Mutating a helical minibinder against a Sphingomonas GAF domain-containing protein

The target was a GAF domain-containing protein from Sphingomonas, with the sequence MGPKLKPIFHALAPLLRGEKQRQAAVDKHRDAIGKRSPALQAIVDEVAALFGTVSGVVTLIDRQTQHILACHGPELTSGPRDISFCGHTIANPKDIMCVFDAANDPRFAGNPLVLGSPNIRFYVGMPMLSPEGEALGALCAIDSHPRMKLLPEQSKRLRELALQAAEILAIERRQD

The starting binder was HLTKKEKKELRKGEKNFNKDKENEAQELKEMLEEADEDDEDLRELIKKQARKVAQIMRNVKKAIKALD

Structure prediction before any mutation:
């Protein structure tokens, strides 16, 4: 589809079967919202460096909201789950989602985050899983400039950092 | 106005998009039928998602007509 036609189409972040169980796991981590964990900050700093991107982000995907738990680069705020990239990432809990140029991807070309600020072009994200195996959100790198390749060592390190971020979330969650 | 080639590509994209959205709407209907009757938060989330899918389909149809 030609460039002038692509901005018409986009996809909502899908709603998963098993959302009840996933949300229950997310609820155990709600106090991470606003916490500004230094351990998570170190993770997002490293992921931004790993991909050479403007942003590195850890998100928590609530039923309707993407929460930003840690962010390297320009300040990002919470926003709707349905337009989020991480909302798509958690749909495949074991897989990295890599979008080399969102303006050329029919899932995202018409997405408000692509058409306007932060003008996303490159996105790569790996889900973070709860101890119970539920996708809480994602560790991701974001840039307004596209990419051509994802190197095997980048993929390997992203998976390792996502596991570390998930462990940090598990350790830091409030127990009742 | 769009070229003949661009119109053909647009119609193909619209057909694929509509099929994808119809499948998503059917999946959401099934999820709603399977959801616990007492989980009102989940049921409302599914219903809201279905309404958004319908709205996106209307918006895309309108945007395609505006290219004429």
């Amino acid at each position: 589809m030609g460039p002038k036609l692509k901005p018409i189409f986009h996809a909502l972040a899908p709603l998963l079967r098993g959302e009840k169980q996933r949300q229950a796991a997310v609820d155990k981590h709600r106090d991470a919202i606003g916490k500004r964990s230094p351990a998570l900050q170190a993770i997002v700093d490293e992921v931004a460096a790993l991909f050479g991107t403007v942003s590195g982000v850890v998100t928590l995907i609530d039923r309707q909201t993407q929460h930003i738990l840690a962010c390297h680069g320009p300040e990002l705020t919470s926003g709707p789950r349905d337009i989020s990239f991480c909302g798509h990432t958690i749909a495949n809990p074991k897989d990295i989602m890599c979008v080399f140029d969102a303006a050329n991807d029919p899932r995202f070309a018409g997405n408000p985050l692509v058409l306007g600020s932060p003008n996303i072009r490159f996105y790569v994200g790996m889900p973070m899983l709860s101890p119970e195996g539920e996708a809480l959100g994602a560790l991701c790198a974001i840039d307004s400039h596209p990419r051509m390749k994802l190197l095997p060592e980048q993929s390997k390190r992203l998976r390792e950092l996502a596991l570390q971020a998930a462990e940090i979330l598990a350790i830091e969650r409030r127990q009742d | 106005h769009l070229t003949k080639k661009e119109k053909k590509e647009l119609r193909k994209g619209e057909k694929n998009f509509n099929k994808d959205k119809e499948n998503e709407a059917q999946e959401l209907k099934e999820m709603l039928e399977e959801a616990d009757e007492d989980d009102e938060d989940l049921r409302e989330l599914i219903k809201k998602q279905a309404r958004k899918v319908a709205q996106i389909m209307r918006n895309v149809k309108k945007a395609i007509k505006a290219l004429d």

Every structure and outcome here was computed by a prediction model, and none was measured at the bench.

The first trial, L10F+L28W+L45Y, ranked far lower than the starting binder. On the binder's first helix, L10 had rested against target L5 and F9, and L28 against target L15. On its second helix, L45 had fitted among target L15, E19, R63 and Q64. The variant could not be placed reliably, so its contacts were unknown, but the aromatic rings may have been too bulky where leucines had sufficed.

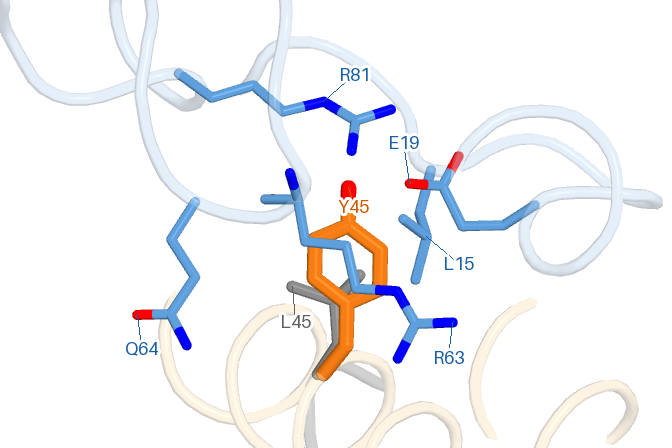
L45Y near target L15, E19, R63 and Q64, with the variant laid onto the earlier pose, the old side chain gray, the new one orange and target residues blue. Only one of the repeated predictions is pictured each time, with dashes for its possible hydrogen bonds; a bond that most other predictions lack is treated as absent in the text.

With E9I+L42I, computed binding went down. Binder E9, on the first helix, had hydrogen-bonded to the backbone of target G2, which an isoleucine side chain cannot do. I42, on the second helix, still lay against target E19. Salt bridges from binder E6 to target K4 and from binder D36 to target K20 also disappeared, so the cost may have come from lost polar contacts.

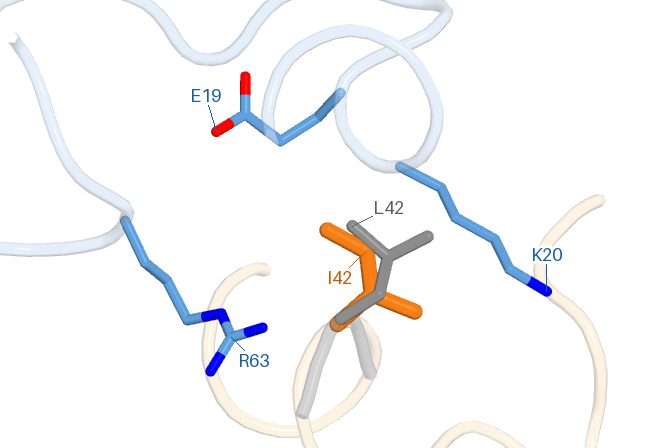
L42I beside target E19, K20 and R63.

E6N+M31Q+D36N was predicted to bind much more weakly. The asparagines removed the charges that had paired with target K4, from the first helix, and K20, from the connecting loop. Glutamine put a polar amide where methionine had covered target L15, L16 and R17, probably a poor match for the leucines. No dependable pose emerged to separate these effects.

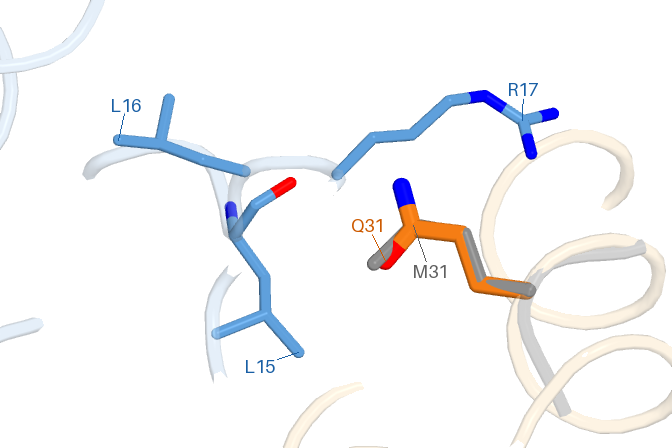
M31Q near target L15, L16 and R17, with the variant laid onto the earlier pose.

The predicted effect of L2I+E6Y+F17I was negative. I2, at the binder's N-terminus, picked up target P3, but Y6 only grazed target P3 and K4, giving up the glutamate's salt bridge. I17 still met target F9, though without an aromatic ring, and binder L10 lost touch with that residue. The new contacts, including binder Q49 against target L12, apparently did not make up for this.

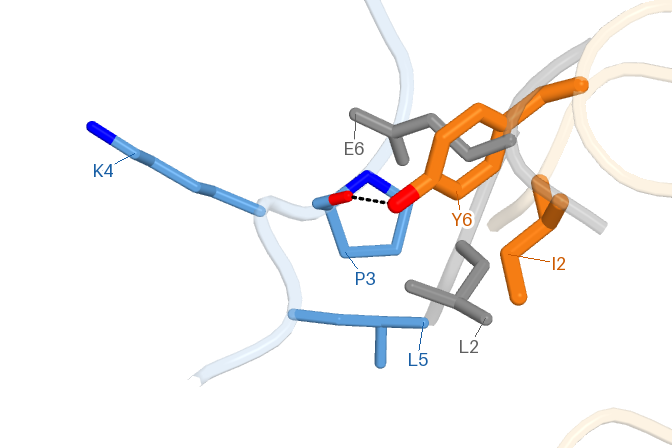
E6Y and L2I beside target P3, K4 and L5.

For E27K+D41E, computed binding went up, and this variant became the running best. Binder E27 had formed a salt bridge with target R17, whereas K27 hydrogen-bonded to the backbone of target L15. On the second helix, D41 had hardly reached target R63, but glutamate, one methylene longer, lay against it and formed a salt bridge. Either change could have supplied the gain, which came despite binder I46 losing target L15.

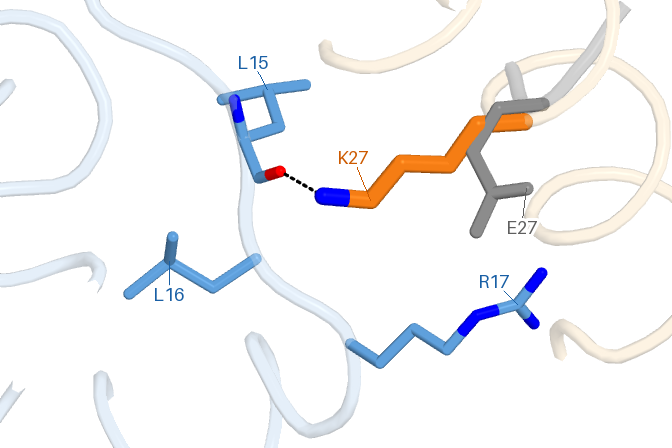
E27K beside target L15, L16 and R17.

Q49R+V53T+A54K, all on the second helix, ranked lower than the running best. R49 kept the glutamine's contact with target L15 and its hydrogen bond to the target A13 backbone, and added target L12 and D82. T53 only brushed target L12, as valine had, and position 54 stayed out of contact. Across the bundle, however, binder L10 lost target F9 and binder L28 lost target L15, which may have outweighed the arginine's additions.

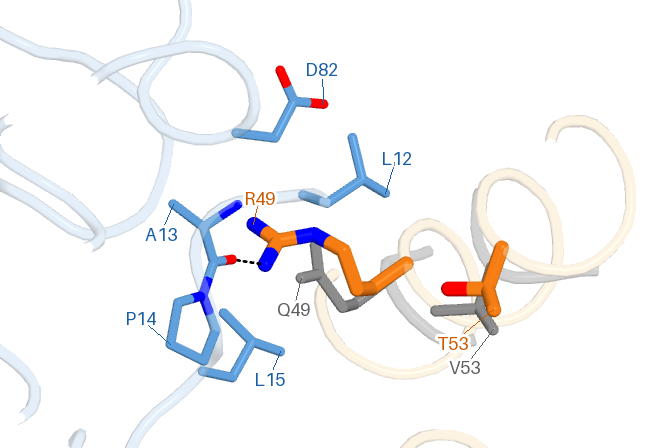
Q49R and V53T beside target L12, A13, L15 and D82.

E40G+Q49R was also predicted to bind more weakly. R49 again lay against target L12 and L15 and bonded to the A13 backbone, this time without reaching D82, while binder I56 lost a contact with target H10. Neither residue at position 40 held the target. Glycine may have loosened the start of the second helix, but the contacts alone did not explain the result.

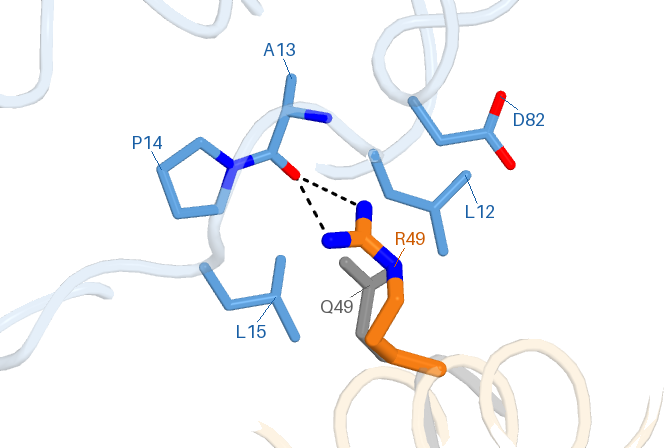
Q49R beside target L12, A13, L15 and D82.

Computed binding fell steeply with F17Y+E24R+V53L, and the model found no trustworthy pose. Tyrosine added a hydroxyl to the ring that had rested on target F9. Binder E24 and V53, on different helices, had both just skimmed target L12, so larger side chains there may have crowded it.

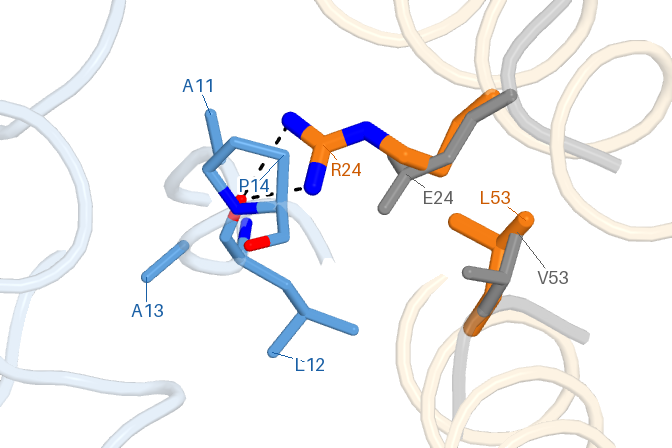
E24R and V53L near target A11, L12, A13 and P14.

E24Q+D36V+L42M had a strongly negative predicted effect. Q24 gained a hydrogen bond to the target L12 backbone, M42 stayed against target E19, and binder K21 and Q49 picked up target A11 and L12, respectively. Against that, V36 gave up the salt bridge to target K20, binder K27 lost its bond to target L15, and binder K52 no longer lay against target D82. These losses may have contributed, though they did not clearly account for so large a drop.

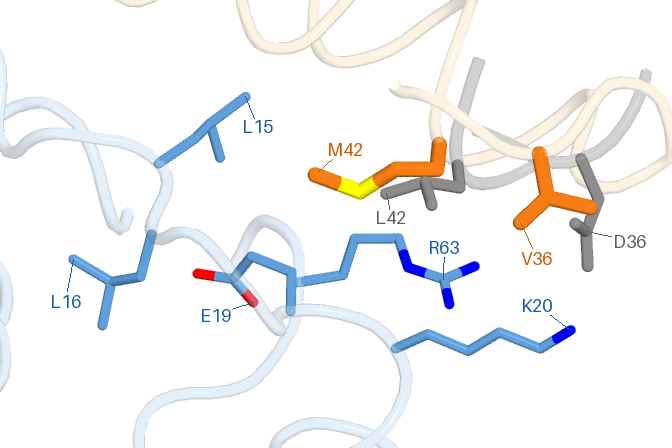
L42M and D36V near target L15, E19, K20 and R63.

F17M+E24Q+E41N ranked far lower, with no reliable placement on the target. Methionine replaced the ring against target F9 with a flexible chain, and the short, neutral N41 could not form the glutamate's salt bridge to target R63. Both were plausible costs, while binder E24 had made only a marginal contact with target L12.

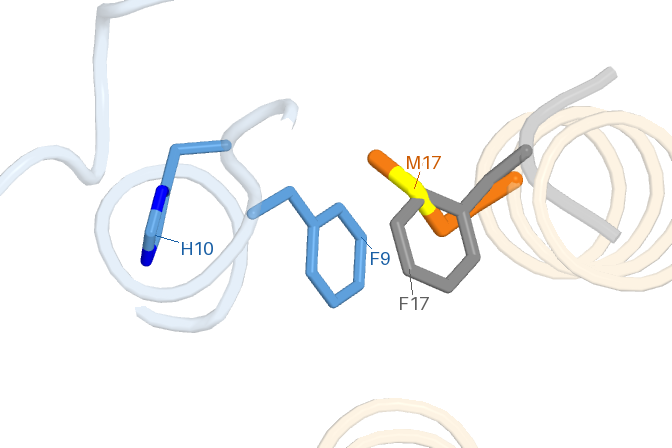
F17M near target F9 and H10.

L2W+F17M+K52V was predicted to bind far more weakly, and its pose too was uncertain. Tryptophan added bulk where binder L2 had touched target K4, and the ring at position 17 was again gone. On the second helix, valine had neither the reach nor the charge with which K52 had paired with target D82.

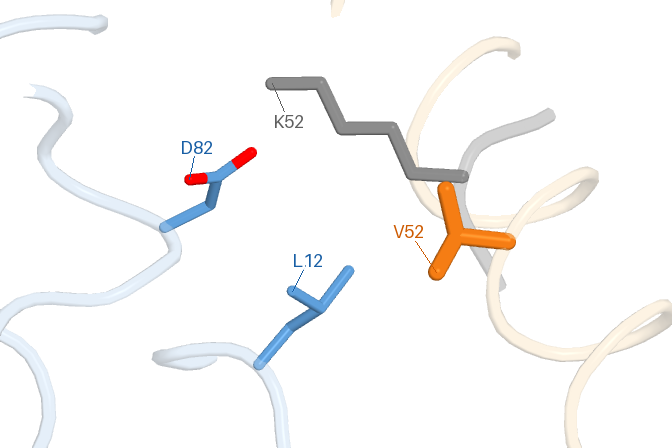
K52V near target L12 and D82.

K21Q+D36E+Q49R ranked higher and was carried forward as the running best. R49 spread across target L12, L15 and D82 and kept the bond to the A13 backbone. Q21, on the first helix, only grazed target A11, and E36 left the target altogether, so the bridge to target K20 proved dispensable here. The pose also shifted. Binder L10 moved from target L5 and F9 to K6, binder E14 and F17 gained target F9 and H10, respectively, and binder E6 lost its bridge to target K4. Since Q49R had appeared in two lower-ranked variants, the gain was best attributed to the combination and perhaps its new seating.

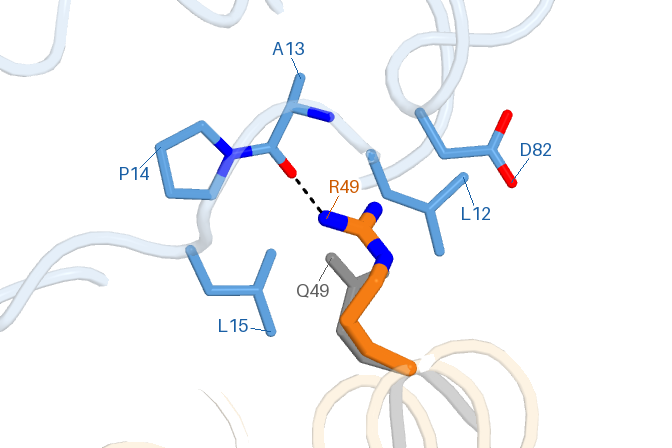
Q49R beside target L12, A13, L15 and D82.

A25L+E37K+V53T left computed binding about the same, and the running best stood. Position 25 on the first helix and 37 in the loop were out of contact before and after, and T53 merely brushed target L12. Elsewhere, binder L10 and I56 regained target F9 and H10, while binder F17 and L45 lost target A11 and Q64, and binder R49 came near the like charge of target R81. These shifts may simply have cancelled.

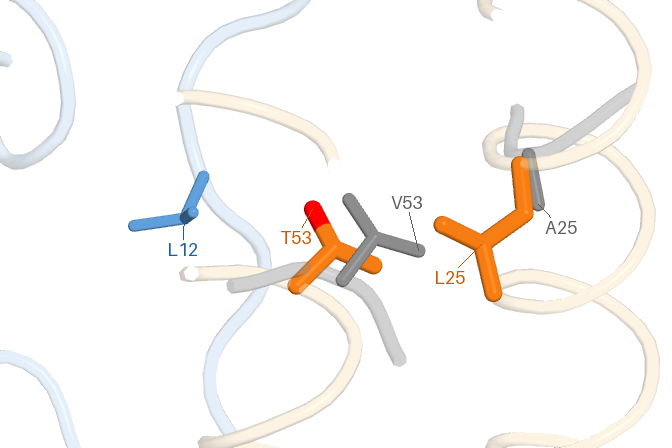
V53T and A25L shown with target L12.

With K27A+L42E+R49H, computed binding went down sharply. Alanine could not make the lysine's hydrogen bond to the target L15 backbone. E42 left target E19, as might be expected of two acids, and only just reached target K20. The shorter H49 kept target L12 and L15 but lost D82 and the bond to A13. Binder L10 and M31 also let go of target K6 and L16, so the damage was probably shared.

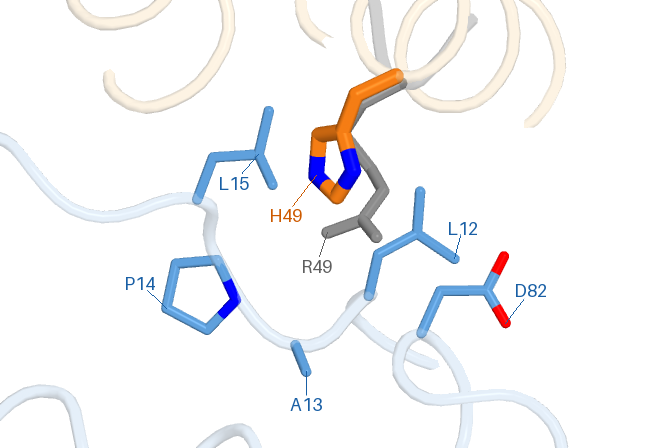
R49H beside target L12, A13, L15 and D82.

The predicted effect of Q21I+M31V+L67D was large and negative, and no pose could be trusted. Binder Q21 had scarcely touched target A11, but M31 had spanned target L15 and L16, probably too far for a short, branched valine. Near the binder's C-terminus, aspartate replaced a leucine that had leaned on target K6, and an opposite charge there did not rescue the variant.

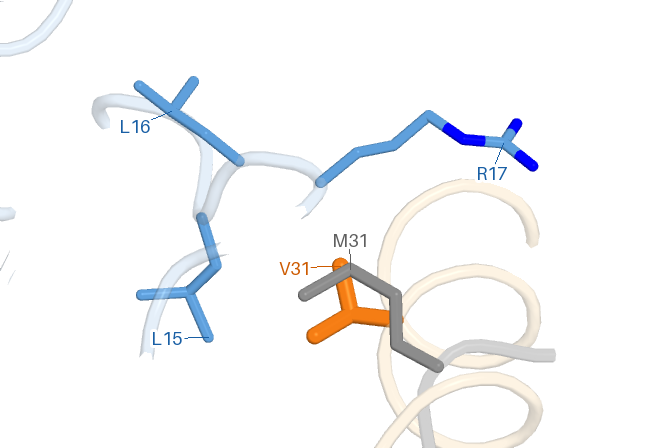
M31V near target L15, L16 and R17.

Q21V+K52M ranked far lower as well, again without a dependable pose. Binder K52 had lain against target L12 and formed a salt bridge with target D82. Methionine has similar length but no charge, which pointed to the bridge, as K52V had. Valine at position 21, by target A11, could also have contributed, since both variants with a branched residue there fared badly.

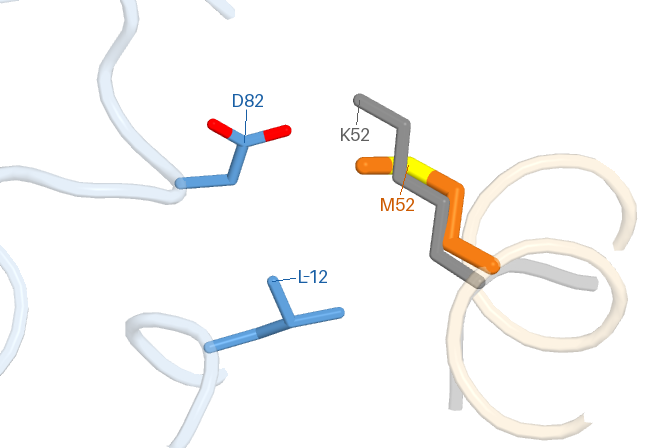
K52M near target L12 and D82.

The best design overall carried K21Q+E27K+D36E+D41E+Q49R. It had a confidently modelled interface and was predicted to bind far more tightly than the starting binder.

Its sequence was HLTKKEKKELRKGEKNFNKDQENEAQKLKEMLEEAEEDDEELRELIKKRARKVAQIMRNVKKAIKALD

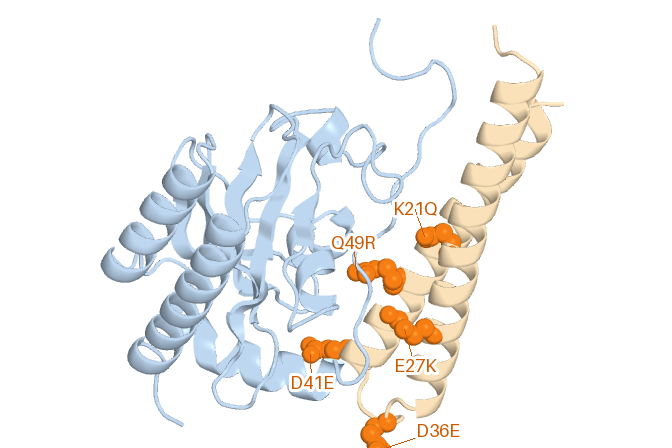
The final complex, with the target pale blue, the binder pale orange and the side chains that differ from the start as orange spheres.

The predictions favored a binder that covered the target's loop from F9 to L16 with nonpolar side chains of the right size. Binder F17, V60 and A63 gathered around target F9, I56 met target L12, and L28, M31 and L45 enclosed target L15, with L42 next door against target E19. Long, basic side chains at binder 27 and 49 reached the loop's backbone at target L15 and A13. Around this core, the favored charges were complementary: binder E30 and E34 for target R17, E41 for target R63, and K52 for target D82.

The predictions disfavored variants that put aromatics at binder 10, 28 and 45, replaced F17 or L42, changed M31 to something polar or short, or removed the charge at 41 or 52. Binder 25, 37 and 53 tolerated the mild or outward substitutions tried together, and the bridges to target K4 and K20 were absent from the best design. Because every trial combined mutations, these were preferences inferred from groups, with no single residue's contribution established.